The surface this binder covers is mostly one helix of its target, a bacterial winged helix-turn-helix domain, together with the neighboring strands and a patch near the N-terminus. It mixes hydrophobic side chains with polar and charged ones.

The target sequence: MQETIGMTAGLVWNYLNTNGPATTLKLKSALGISNSQLHLALGWLARENKIEITQLKHTCRISLGQ

The starting binder, an 82-residue minibinder: SKEEKKEKLIKRIKEYIQILAERLARLAAEGEEEEEESEEIRRLLTMLKFFAYFYKDVYKDNVDEEDLEEALEFLEEILREI

Computed backbone of the complex, before any changes:
């Protein structure tokens, strides 16, 4: 069975829930996924209002929303 | 062919991103409405930003057909809502 956007979003959510806020670079490396997979998952989470984004100089820091 | 089908999906994803961007920009410009509606538009724009990043790397990451179809379906659903 292939991984869906929702399944990857769940992995991202679990990582943030366990480890706290993380940059997109950290999420990619920690989960071992591609940029494309990460960005789809983040889009999914953003639509569902589950994350907050802090724009940094060259990256984004992602945190769980309230 | 598989390559032709993937190219059609990628092209359609780009088109839907562009349509969604245009509609959200119009909604943002027309609405100086309540804070709740502005927050929803802002949320969807954030989502769209990540879909644009996804699109930027689809060739480099050799995104498979099934992920392309799922991304397209997700965008279609949003377009129906707004």
């Amino acid at each position: 069975m292939q991984e869906t956007i929702g399944m990857t979003a769940g992995l991202v959510w679990n990582y943030l829930n366990t480890n706290g806020p993380a940059t997109t670079l950290k999420l990619k490396s920690a989960l071992g996924i591609s940029n494309s997979q990460l960005h789809l998952a983040l889009g999914w989470l953003a639509r569902e209002n589950k994350i907050e984004i802090t724009q940094l100089k060259h990256t984004c820091r992602i945190s769980l929303g309230q | 062919s598989k390559e032709e089908k993937k190219e059609k999906l990628i092209k359609r994803i780009k088109e839907y991103i562009q349509i969604l961007a245009e509609r959200l920009a119009r909604l943002a410009a027309e609405g100086e409405e309540e804070e709740e509606e502005s927050e929803e538009i802002r949320r969807l724009l954030t989502m769209l930003k990540f879909f644009a990043y996804f699109y930027k790397d689809v060739y480099k990451d050799n995104v498979d057909e099934e992920d392309l179809e799922e991304a397209l379906e997700f965008l279609e659903e949003i377009l129906r809502e707004i």

At the start, the binder's second helix lays F50, F51 and F54 along the target helix, between S36 and G43. Its third helix puts E70 against the target's T4 and I5, F74 against W44 and R47, and E81 in a salt bridge with R47.

Nothing here is measured in a lab: both the structures and the effect of each change are computed. Each step makes swaps in the template, the best binder so far, which is at first the starting sequence.

Following K2E+E35P, the binder is predicted to bind more strongly. Neither position makes steady contact with the target before or after. Nearby packing adjusts, with the binder's M47 reaching target A46 and its F74 reaching target I5, but the contacts do not explain the gain. Both swaps enter the template.

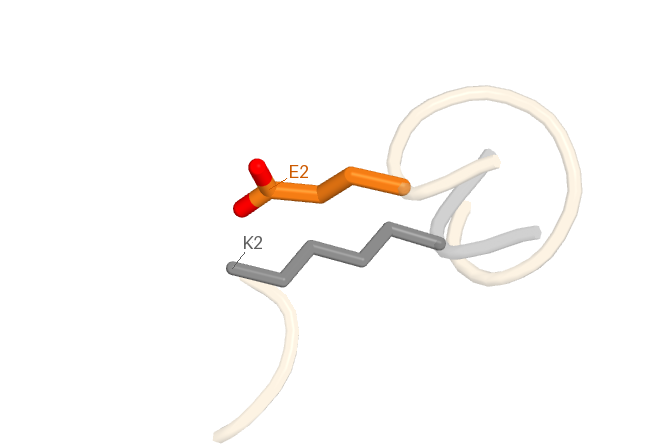
K2E, with no target residue close enough to draw; close-ups show the old side chain in gray, the new in orange and target residues in blue. Dashes in these pictures mark polar contacts in a single prediction; some don't hold up in repeat predictions, and the text doesn't count them.

F51A+D67G+E70M is a large step backward in predicted binding. The model cannot place this variant reliably. In the template, F51 rests on the target's L40, D67 grazes E3, and E70 hydrogen-bonds to the backbone of I5. Losing an aromatic ring and putting flexible glycine in a helix could both hurt.

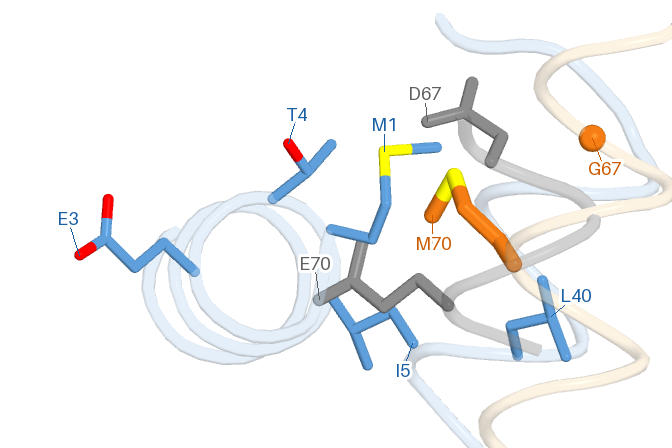
E70M and D67G near target M1, E3, T4, I5 and L40.

E33G+F74I+E81G is computed to be highly unfavorable for binding. Again no dependable complex emerges. The swaps remove the ring lying on the target's I5, G43, W44 and R47, delete a salt bridge to R47, and add glycines that may loosen the binder. Their effects cannot be separated.

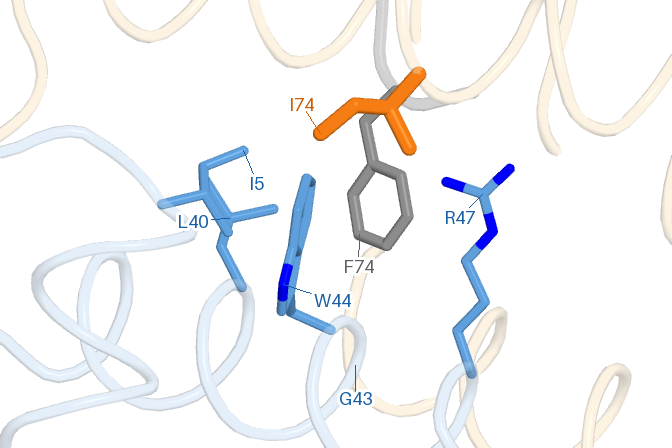
F74I laid onto the earlier pose, with target I5, L40, G43, W44 and R47.

K49R+E70M yields a binder expected to grip far less firmly than the template. Arginine keeps the hydrogen bond to the target's Q55. Methionine still lies against T4 and I5 but cannot reproduce glutamate's bond to the I5 backbone, and the binder's R43 lets go of target A46 and R47. Which loss matters is unclear.

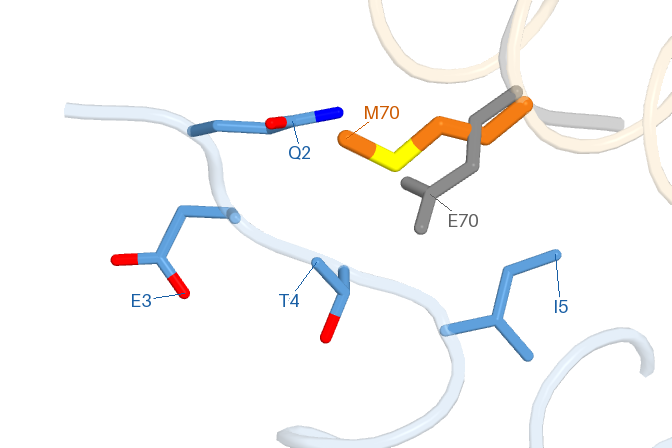
E70M beside target Q2, E3, T4 and I5.

The E70P+F74L+E81M variant shows much poorer predicted binding. Proline, which tends to disrupt helices, keeps only the contact with target I5. Leucine reaches the target's I5, L40 and W44 but not R47. That arginine also loses its salt bridges to the binder's E81 and E77, plausibly leaving its charge poorly matched.

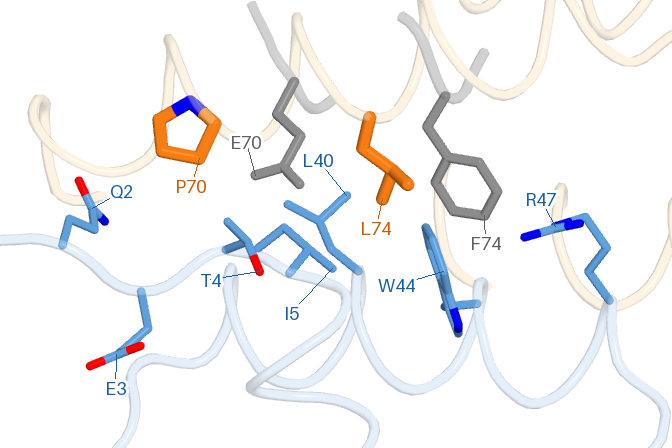
F74L and E70P with target T4, I5, L40, W44 and R47.

With E66Q+F74D, modelled binding becomes far weaker. No convincing arrangement is found. E66 only brushes the target's Q2, so the likelier cause is aspartate at 74, a charge placed where a ring covered the target's hydrophobic I5 and W44.

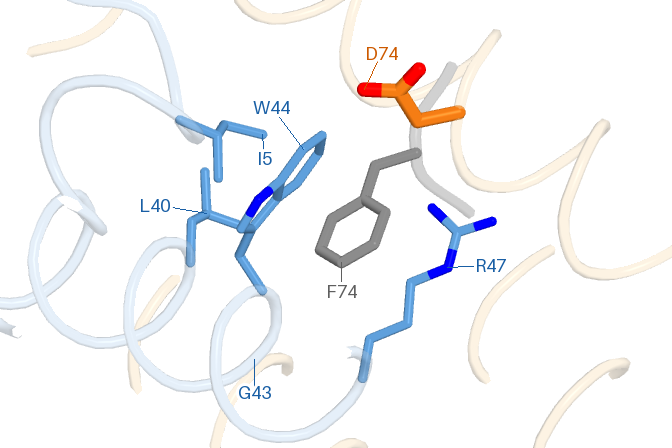
F74D laid onto the earlier pose, with target I5, L40, G43, W44 and R47.

F50G+E70H+F74S is predicted to be a major setback. The variant's position on the target is uncertain. The template's F50 nestles among target H39, L42, G43 and I53, and glycine has no side chain to fill that space. Serine at 74 gives up most of another hydrophobic contact surface.

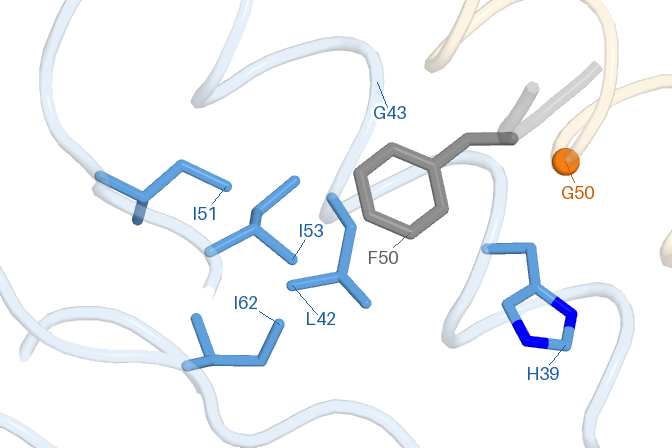
F50G laid onto the earlier pose, with target H39, L42, G43, I53 and I62.

F50L+E70Q+E77L is strongly unfavorable in the prediction. Leucine at 50 retains the target's L42, G43 and I53 but loses H39, suggesting that a ring fits better. Glutamine at 70 touches only target I5, and leucine at 77 trades a salt bridge with target R47 for simple packing. Any of these could contribute.

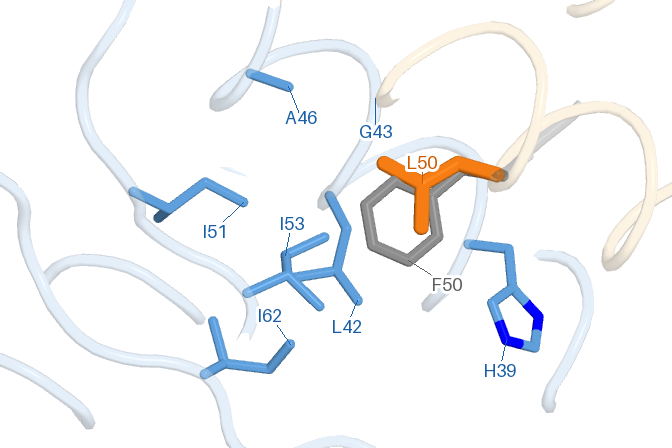
F50L among target H39, L42, G43, A46 and I53.

Y59L+D67N gives a binder predicted to grip more firmly. Position 59 stays off the interface. Asparagine at 67 grazes the target's E3 and Q37, and dropping a negative charge near E3 may ease repulsion. The binder's F50 also gains target T24 and I62, and its K49 gains C60. The pair is carried forward.

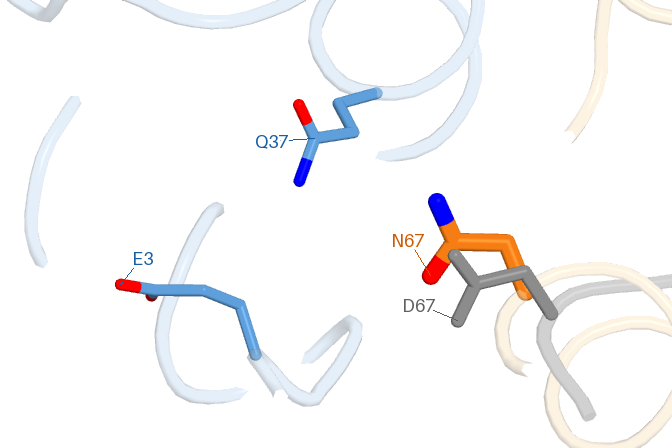
D67N near target E3 and Q37.

The E70I+F74I variant has far poorer computed binding. The binder shifts on the target: residue 70 leaves T4 and I5 for M1, and residue 74 keeps W44 while losing I5 and L40. With neither holding target I5, the third helix may be less well seated.

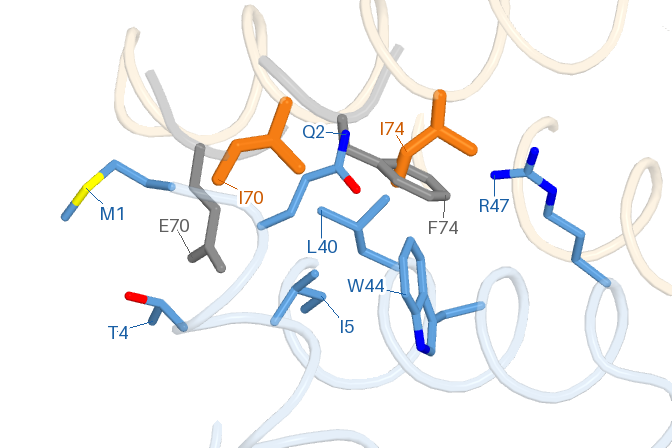
E70I and F74I with target M1, T4, I5, L40 and W44.

After N62A+V63A, the binder is expected to bind much more weakly. Its placement is no longer trustworthy. In the template, the backbone of N62 hydrogen-bonds to target S36, which V63 skims. Alanine retains those backbone atoms, so the trouble may lie in the shape of this binder loop.

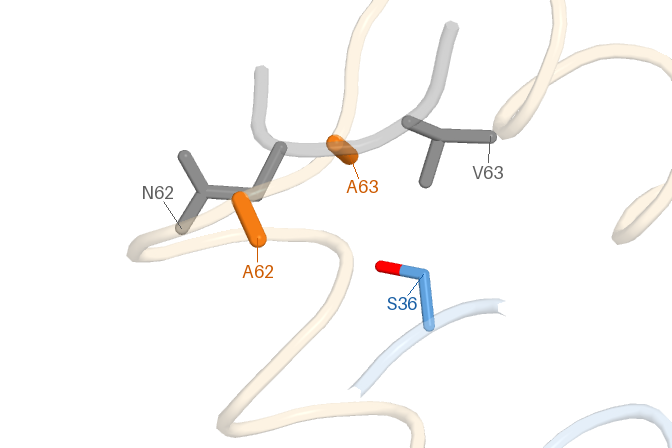
N62A and V63A beside target S36.

For predicted binding, F51H+D57Q+N67Y falls far behind the template. The model settles on no reliable complex. Histidine brings polarity to a contact with the target's L40 and G43, glutamine lengthens a side chain that hydrogen-bonds to S36 and H39, and tyrosine adds bulk near E3 and Q37. No single culprit can be named.

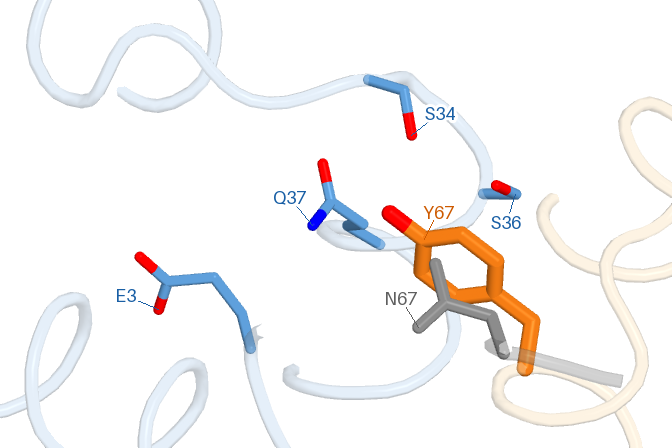
N67Y laid onto the earlier pose, with target E3, S34, S36 and Q37.

E70H+E81D is roughly neutral for modelled binding. Histidine keeps target I5 while losing T4, and the shorter aspartate still forms the salt bridge to target R47. Glutamate itself thus seems dispensable at both positions. The template stays unchanged.

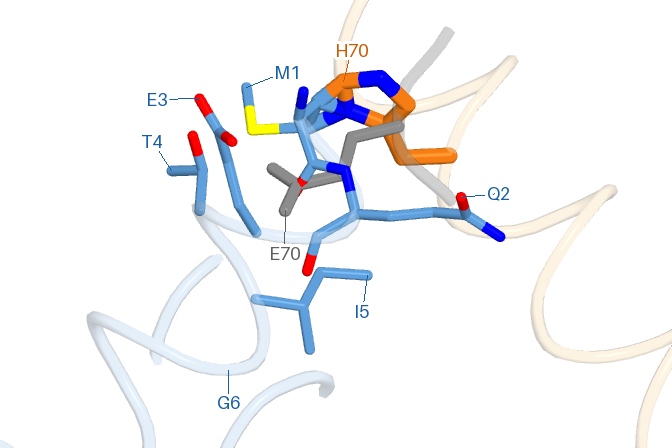
E70H beside the target's N-terminal residues M1 to G6.

D57Y+I78M produces a far looser predicted grip. Methionine lies against the target's R47 as isoleucine did. Tyrosine, however, gives up aspartate's hydrogen bonds to target H39 and the S36 backbone and merely rests on N35. That lost polar anchoring is the likelier explanation.

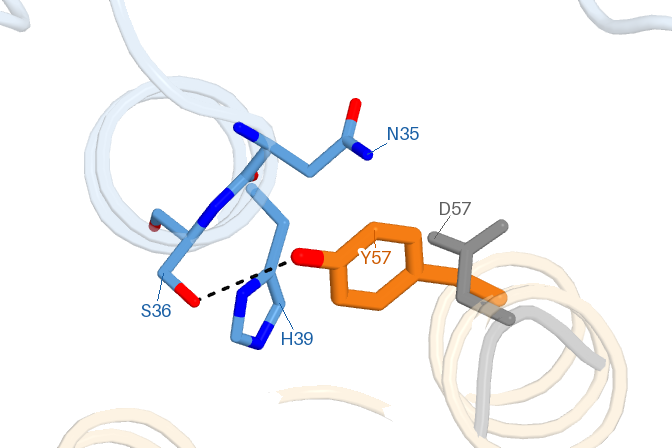
D57Y with target N35, S36 and H39, the old binder laid onto the new pose.

The E39K+E70T+F74I variant shows better predicted binding. The binder's residue 39 makes no steady contact either way. Threonine at 70 holds the target's I5 and gains W44, while isoleucine at 74 sits on W44 and R47. This differs from the much weaker E70I+F74I only at 39 and 70, so isoleucine at 74 depends on its company. Threonine may cover the I5 contact it leaves open, though the lysine could also matter. All three join the template.

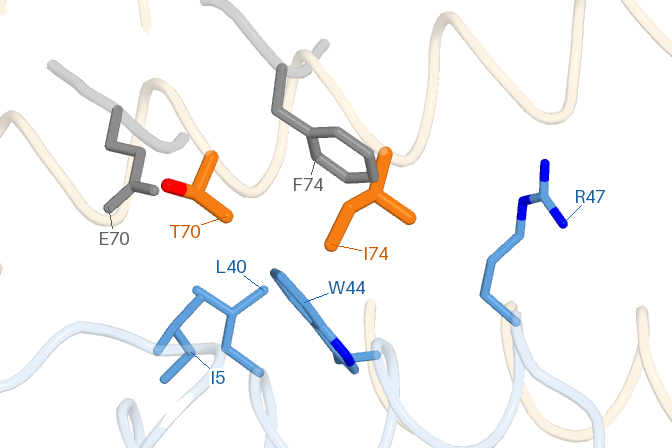
E70T and F74I with target I5, L40, W44 and R47, the old binder laid onto the new pose.

Following F50M+Y53Q+I78E, computed binding is far weaker. Methionine keeps the target's L42 and I53 and gains G43, but loses H39 and I62. Glutamine still touches target H39, and glutamate adds a salt bridge to R47. That extra charge pair does not rescue the variant, perhaps because it cannot replace the packing of two aromatic rings.

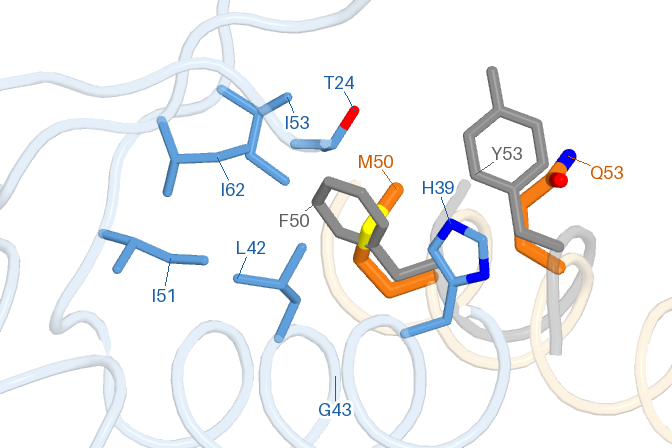
F50M and Y53Q with target H39, L42, G43, I53 and I62.

The best design overall carries K2E+E35P+E39K+Y59L+D67N+E70T+F74I. It is predicted to bind far better than the start, with a confidently modelled interface.

Its sequence: SEEEKKEKLIKRIKEYIQILAERLARLAAEGEEEPEESKEIRRLLTMLKFFAYFYKDVLKDNVDEENLETALEILEEILREI

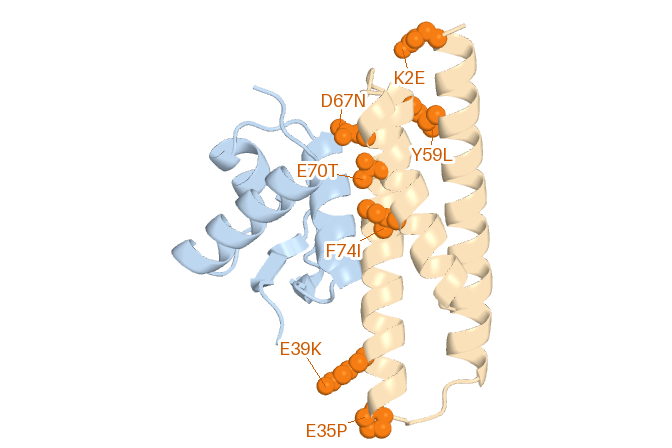
The final complex, with the target in pale blue, the binder in pale orange and side chains that differ from the start as orange spheres.

The predictions favor an aromatic center on the binder's second helix: F50 against the target's H39, L42, I53 and I62, flanked by F51 and F54 on L40 and Y53 on H39. Around it, they favor D57 hydrogen-bonding to target S36 and H39, K49 reaching Q55, and an acid at 81, long or short, facing R47. On the third helix, the preferred combination is neutral N67, small polar T70 on target I5 and W44, and hydrophobic I74 on W44 and R47, with positions 70 and 74 best chosen together.

Every variant that replaces F50, F51 or D57, puts a small polar residue at 74, removes the acid at 81, or turns the 62–63 loop residues to alanine fares much worse in the predictions. Because swaps always come in groups, these are patterns to avoid, and the share of any single swap remains uncertain.